# Nanobody variants against a Clostridioides BglG family antiterminator

The starting design is a nanobody (VHH) that sits against a mostly helical surface of a BglG family transcription antiterminator from Clostridioides.

Target sequence: MHKRLLTLFKLLNESDDKITCKALSNHLKVSERTIRNDITSINGTLEKNGAIIKIKKGEGYYIDILNLALYQQYLALISDDIMDSSEIPDSPIERNQYILKYILYNNTYIKLEDLANSLYVSKFTILNDIKRIKPILLKYNLILVSKPYYGVKIEGKEIDIPFSYTPLTLHQILSCESHGSPTHE

Starting nanobody: QVQLQESGGGLVQPGGSLRLSCAASGFTFDDYSPYWVRQAPGEGREWVSVISRRYGTTYYADSVKGRFTIARDNVKNTLYLLMDSLKSDDTAVYYCAALRFSKRYYTDTDHWGQGTQVTVSS

Co-folded model of the target and the binder:
Amino acid sequence: MHKRLLTLFKLLNESDDKITCKALSNHLKVSERTIRNDITSINGTLEKNGAIIKIKKGEGYYIDILNLALYQQYLALISDDIMDSSEIPDSPIERNQYILKYILYNNTYIKLEDLANSLYVSKFTILNDIKRIKPILLKYNLILVSKPYYGVKIEGKEIDIPFSYTPLTLHQILSCESHGSPTHE
Amino acid sequence: QVQLQESGGGLVQPGGSLRLSCAASGFTFDDYSPYWVRQAPGEGREWVSVISRRYGTTYYADSVKGRFTIARDNVKNTLYLLMDSLKSDDTAVYYCAALRFSKRYYTDTDHWGQGTQVTVSS
């Protein structure tokens, strides 16, 4: 859900013109009511950060900047998240990297339906991705625990999982799997 | 609990330099985007600089571009602000802050330090 809100915000922030609710609905492939609800959610954050999304009848939505300095700060603070939302995984390899990153940074059970919605794929696709990810995690002494109705969570031995997997460590894991194991595998 | 403690403020002459530090505890910068904000007497908060959480991209307010440098040290869990060519307009309490987005619910949470005074006296 957060990626759709960031994508919606990015569309409005980069547009020179107003965008109709119907155009946003068609682009994001959600209902016009969902677009209106998304705008309300974004405005809950934007109003603290020097801007507001308004609608002009017959023309559409636009961002009204009320305090440029606060808005520039906000854009800087969310810059990585905007960049990541623009890089929606297009391949199984990229999707698996996203899923690994997501579950490694979370300390709670994550429902597979939530992952499917965030990545714009079926739950069946996520199930297949999980089957591919499990052996990778085992190589690093990590276990992916599944519980009905709760989803999946990473568990490991006394290793500090959130602090053991920096971005560099994740890159090393994914690079090894991309090149294949050259040894006793 | 996230805790932020600023240090390095003081009195300096115009054209002088200071280095501010912000020690973080209870979290790592992997989870939060750290930034500097300042507040002059009788004014609202003004952002100063941001370093992005994942890619380390630096951003500066127009009023400080070319004079200030933000840096972080993830090993020491410390944020820095190197301030050069200080002017009287830079007199303010400088706050270290850290922002976390809940990507699941699209909400934000930030934490603030207590602040350190910078005074540029001409």

Numbering runs sequentially along each chain rather than by an antibody scheme. The nanobody's CDR2 loop faces an acidic patch formed by target D80, D81 and D84. Binder Y35, W47, V50, Y59 and L99 lie along the helical stretch from target A69 to S79, while CDR3 reaches target L5, I42, Y74 and I78.

All structures and binding effects here are computed, not measured in experiments. Each design is made from the running best and compared with it.

## 1. L99N

Problem: What happens when L99N puts a polar amide into CDR3 of the starting design?

Solution: The design is less likely to bind, by the model, and is set aside. Binder L99 rests against target L77, whereas the asparagine variant cannot be placed reliably. Asparagine is close to leucine in size, but its polarity probably makes it a poor partner for that hydrocarbon side chain.

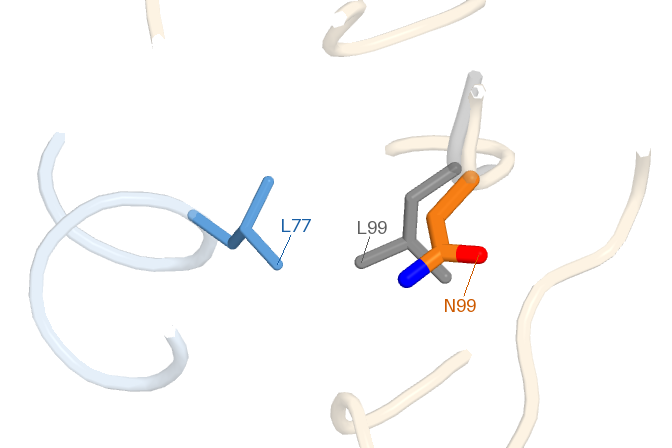
L99N is overlaid on the earlier pose near target L77, with the old side chain gray, the new one orange and the target blue. Throughout, dashed lines are the polar contacts of just the one model drawn; the text follows the consensus of the predictions, so the two can differ.

## 2. R54F

Problem: R54F trades a positive charge in CDR2 for an aromatic ring. How does the design fare?

Solution: The mutation is expected to reduce affinity, so arginine stays. Binder R54 forms salt bridges with target D81 and D84, and both packs against and makes a backbone hydrogen bond to target D80. The variant's position is uncertain. Losing the salt bridges likely outweighs any relief of repulsion from nearby target K101.

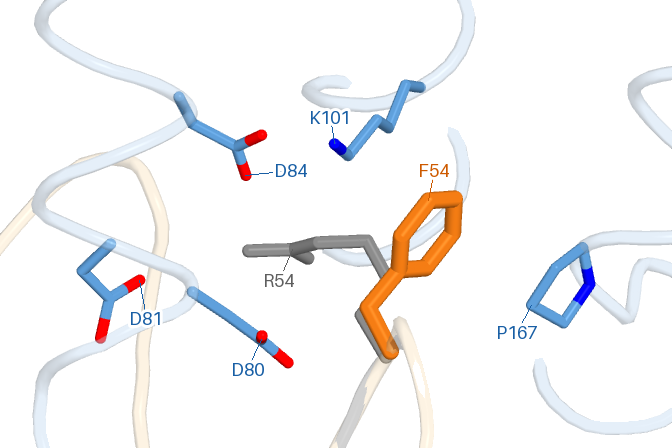
R54F is laid onto the earlier pose beside target D80, D81, D84 and K101.

## 3. S52H

Problem: What is the effect of S52H, which enlarges a small CDR2 side chain?

Solution: Binding becomes less likely, by the model, and serine is retained. Binder S52 hydrogen-bonds to target D80, but no dependable arrangement emerges with histidine. Although histidine can also donate a hydrogen bond, its ring may be too bulky to do so from the same spot.

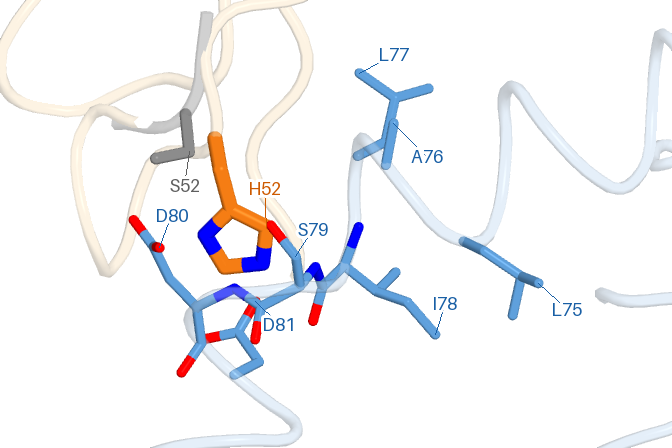
S52H is superimposed on the earlier pose alongside target L75 through D81.

## 4. Y55L

Problem: Y55L replaces a CDR2 tyrosine with a branched aliphatic residue. Which way does predicted affinity move?

Solution: It is expected to fall, and the mutation is dropped. Binder Y55 lies against target D80 and M83, hydrogen-bonds to D84 and engages D80 through its backbone. The leucine design has no trustworthy pose. It lacks both the flat ring and the hydroxyl, which plausibly suit this partly greasy, partly acidic surface.

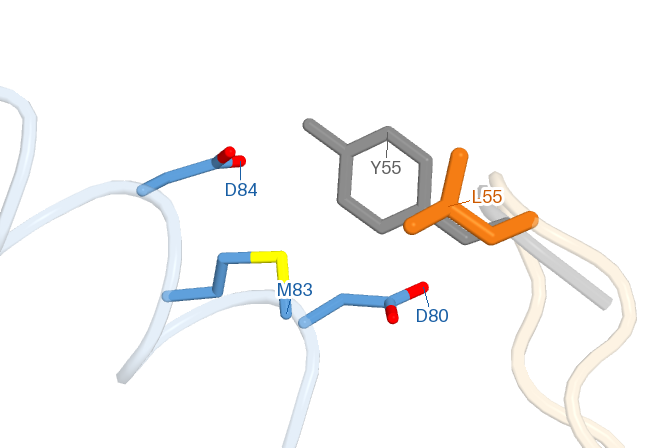
Y55L appears on the earlier pose with target D80, M83 and D84.

## 5. D30N

Problem: What follows when D30N removes a negative charge from CDR1?

Solution: By the model, the design is about as likely to bind as before, so the start remains the running best. Binder D30 only grazes target T166 and P167, consistent with a charge that matters little. The variant is not placed with confidence, leaving the asparagine's contacts unknown.

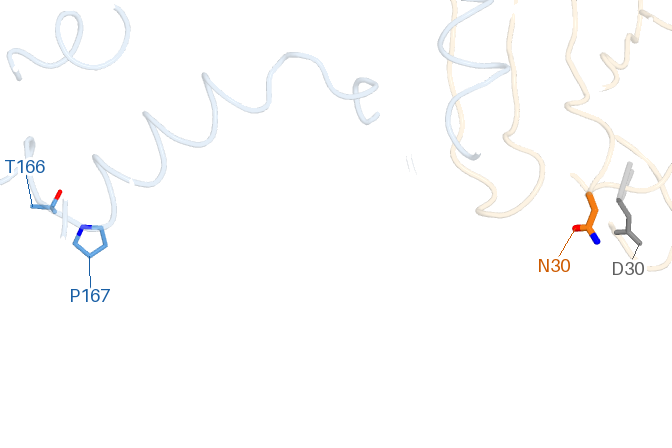
D30N is shown with target T166 and P167.

## 6. S52G

Problem: S52G removes the CDR2 serine side chain altogether. How does this compare with the running best?

Solution: Reduced affinity is expected, and the mutation is not kept. Glycine has no hydroxyl to offer target D80, and the variant finds no convincing pose. With both a larger and a smaller residue faring worse, serine's particular hydrogen-bonding geometry appears to matter.

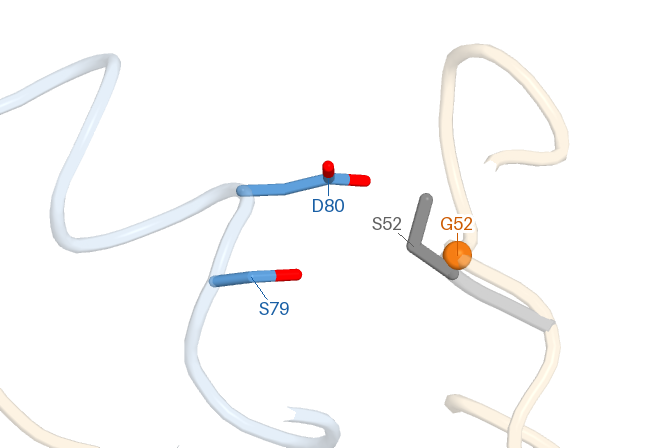
S52G is mapped onto the earlier pose next to target S79 and D80.

## 7. Y106F

Problem: Y106F takes the hydroxyl off a CDR3 tyrosine. What is the result?

Solution: This design is far more likely to bind, by the model, and becomes the running best. Binder Y106 contacts target L5 and I42. In a shifted pose, F106 keeps these, adds target L6, F9, T45 and L46, and makes a backbone hydrogen bond to T45. Binder F101 also gains packing against target L6 and D81.

Burying a hydroxyl without a partner is costly, so removing it probably lets the ring settle into this largely hydrophobic pocket.

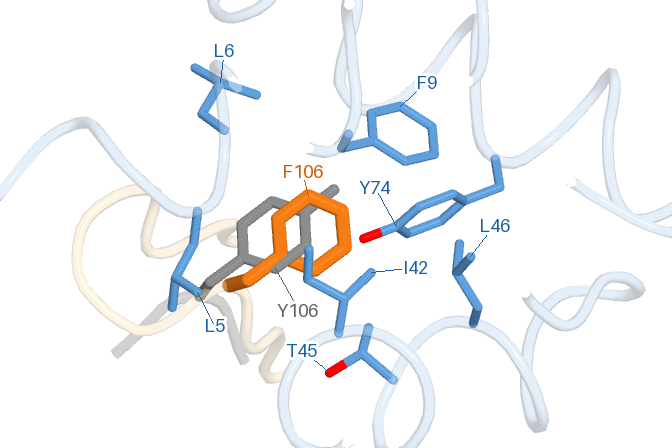
Y106F is shown among target L5, L6, F9, I42, T45, L46 and Y74, with the old binder laid onto the new pose.

## 8. K103L

Problem: With Y106F carried forward, how does K103L, a lysine-to-leucine swap in CDR3, affect the design?

Solution: It is expected to reduce affinity and is discarded. Binder K103 leans on target L6, while leucine meets target K3 and Y120 instead. The new contacts apparently do not compensate for leaving L6, suggesting that hydrophobicity alone is insufficient here.

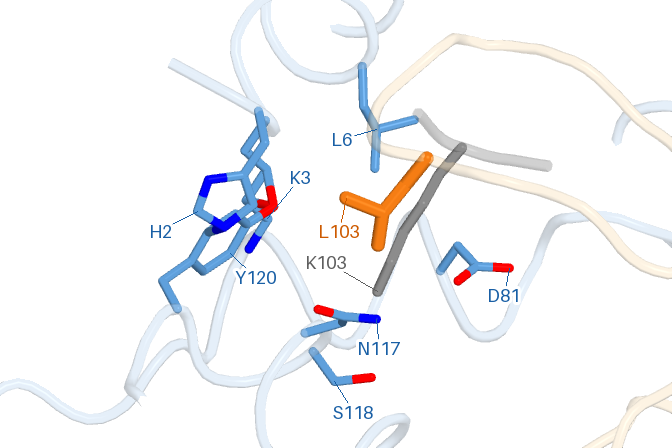
K103L is drawn with surrounding target residues, including K3, L6 and Y120.

## 9. I51F

Problem: What does I51F do by introducing an aromatic residue near the beginning of CDR2?

Solution: The model makes binding far less likely, so isoleucine stays. Binder I51 has no persistent contact with the target, and the variant cannot be positioned reliably. Contacts therefore do not explain the loss. One possibility is that the larger ring disturbs the nanobody's own packing beneath CDR2.

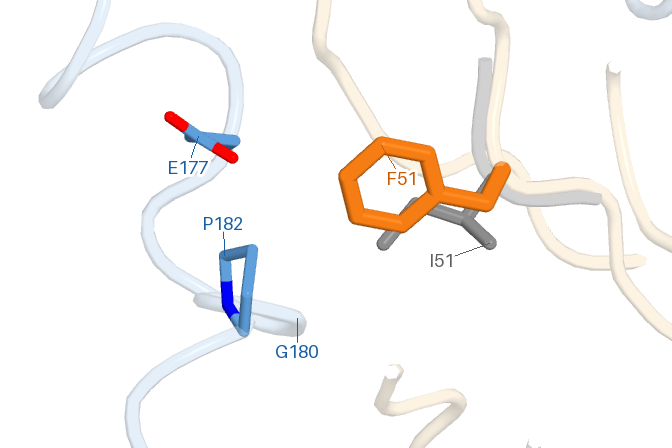
I51F is overlaid on the earlier pose with target E177, G180 and P182.

## 10. S52G

Problem: How does S52G fare in a nanobody that carries Y106F?

Solution: A large reduction in affinity is expected, and the running best is unchanged. The hydrogen bond from binder S52 to target D80 disappears, leaving glycine only brushing target D80 and Y105. The pose shifts, and packing is lost between binder Y35 and target Q73, and between binder W47 and target A69. Serine thus seems to help align parts of the interface beyond its own loop.

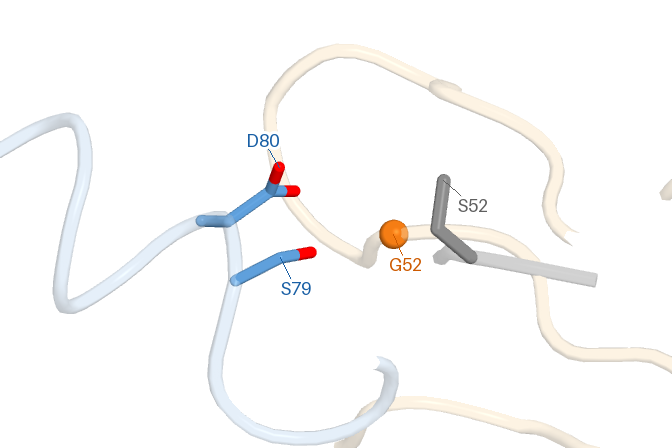
S52G is shown beside target S79 and D80.

## 11. Y35V

Problem: Y35V exchanges a CDR1 tyrosine for a compact hydrophobic residue. What does the model predict?

Solution: The design is predicted to be much less likely to bind and is not pursued. Binder Y35 lies across target Q73 and L77, while the valine variant has no well-defined placement. Valine is probably too short to cover the same stretch of helix.

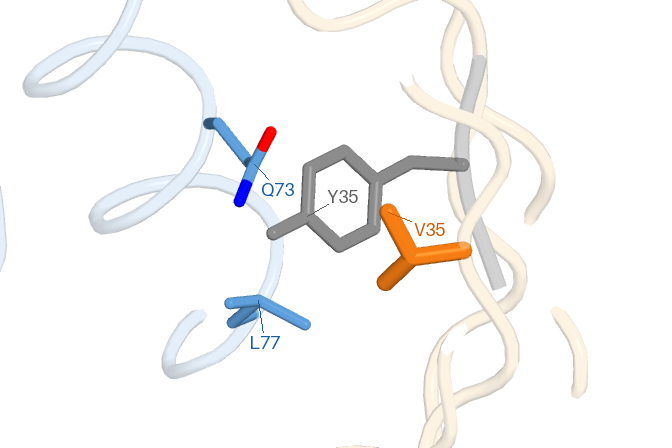
Y35V is pictured with target Q73 and L77.

## 12. T107Y

Problem: What happens when T107Y adds an aromatic side chain to CDR3?

Solution: Predicted affinity drops sharply, so threonine is retained. Either residue makes only glancing contact with target T45, although the pose shifts with tyrosine. The local contacts do not account for the loss. The added bulk might alter how the loop presents neighboring binder F106.

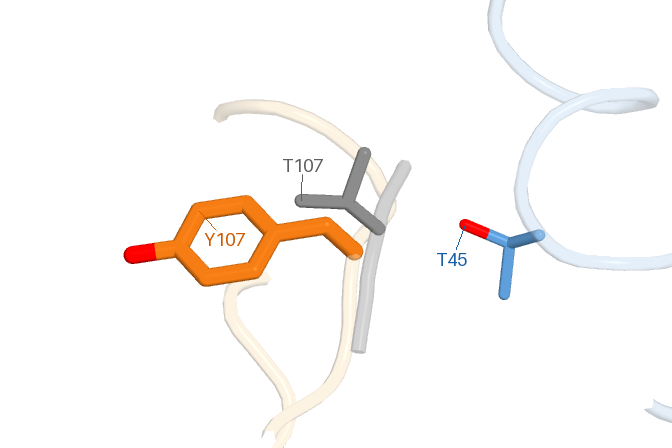
T107Y is shown near target T45.

## 13. Y35G

Problem: How does the design respond to Y35G, which puts a flexible glycine in CDR1?

Solution: It is far less likely to bind, by the model, and tyrosine stays. Glycine has no side chain to replace the ring's packing against target Q73 and L77, and no reliable complex is obtained. Together with the valine result, this suggests that the position needs a side chain with reach and a broad surface.

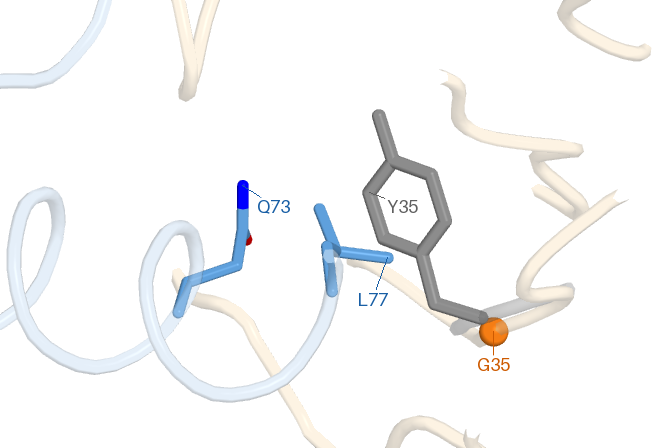
Y35G is laid onto the earlier pose beside target Q73 and L77.

## 14. K103P

Problem: K103P replaces the CDR3 lysine with proline. What is the outcome?

Solution: The mutation is expected to enhance affinity, making Y106F+K103P the running best. The pose shifts, but proline rests against target L6 just as lysine does. Proline restricts the backbone and may hold the loop in a favorable shape. Leucine also removes the charge yet fares worse, so charge removal alone is an unlikely explanation.

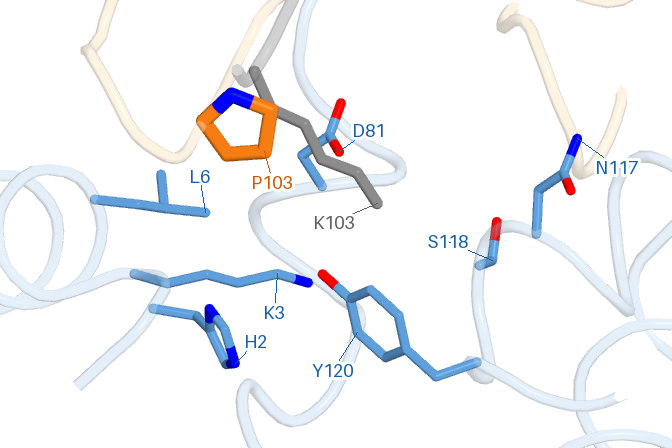
K103P is drawn amid target residues including K3, L6, D81 and Y120.

## 15. S102D

Problem: What is the effect of S102D, which places a negative charge just before that proline?

Solution: Binding is more likely, by the model, and Y106F+K103P+S102D becomes the running best. Neither serine nor aspartate touches the target consistently, so direct contacts offer no explanation. Aspartate can stabilize turns when it precedes proline, and might do so here.

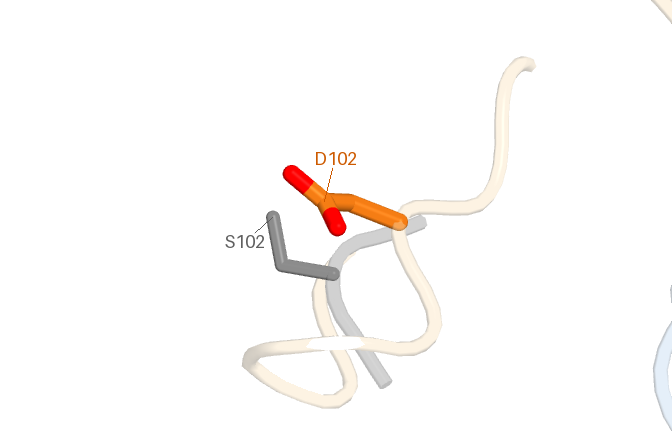
S102D is shown with no target residue close enough to draw.

## 16. Y105R

Problem: Y105R swaps a tyrosine in the binder's CDR3 for a positively charged residue. How does the design compare?

Solution: Expected affinity is essentially unchanged, and the mutation is not carried forward. Tyrosine and arginine each merely skim target L5. The similar result for such different side chains suggests that this position contributes little to the interface.

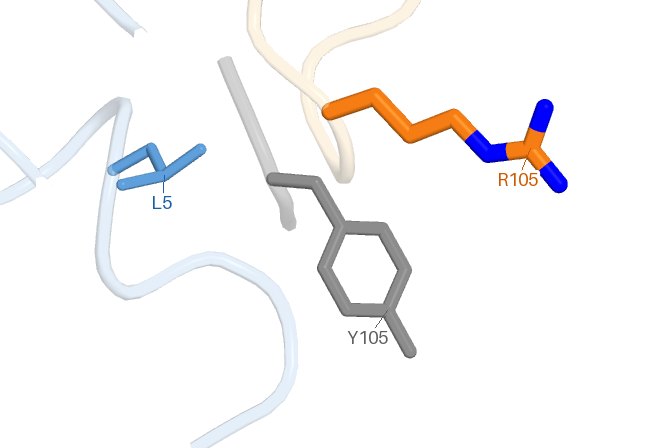
Binder Y105R is shown beside target L5.

## The overall best design

The best of the series is Y106F+K103P+S102D. By the model, it is far more likely to bind than the starting design, and its interface is predicted with confidence.

Its sequence: QVQLQESGGGLVQPGGSLRLSCAASGFTFDDYSPYWVRQAPGEGREWVSVISRRYGTTYYADSVKGRFTIARDNVKNTLYLLMDSLKSDDTAVYYCAALRFDPRYFTDTDHWGQGTQVTVSS

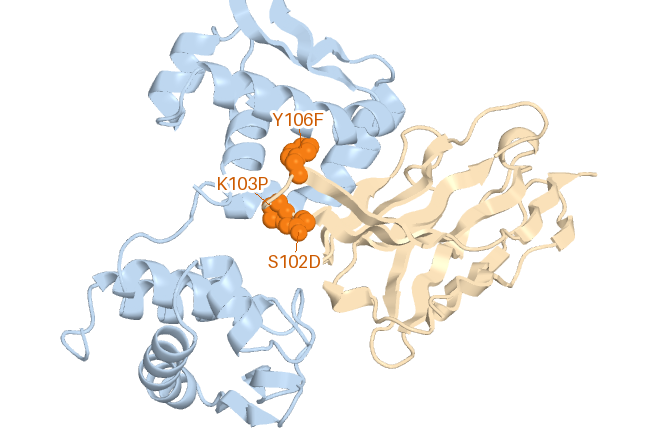
The whole final complex has the target in pale blue and the binder in pale orange, with side chains that differ from the start as orange spheres.

## What this target wants from a binder

In the pocket lined by target L5, L6, F9, I42, T45 and Y74, the predictions strongly favor phenylalanine over tyrosine at binder position 106. Nearby, they favor binder P103 against target L6, and binder D102, whose benefit may be indirect.

At target D80, D81 and D84, they favor hydrogen-bond donors and positive charge in CDR2: a small hydroxyl at S52, a cationic side chain at R54 and a hydroxyl-bearing ring at Y55. Around target Q73 and L77, they favor the broad ring of binder Y35 and the nonpolar side chain of binder L99.

The final model also has salt bridges from binder R53 to target D81 and from binder D108 to target K48, with packing from binder S33, W47, V50, Y59 and F101. These positions are not varied, so their preferences remain untested.

The predictions argue against shrinking binder Y35, replacing S52 with glycine or histidine, putting nonpolar residues at 54 or 55, or using asparagine at 99 or leucine at 103. They also strongly disfavor aromatic bulk at binder positions 51 and 107, even though the original residues there make little or no contact with the target.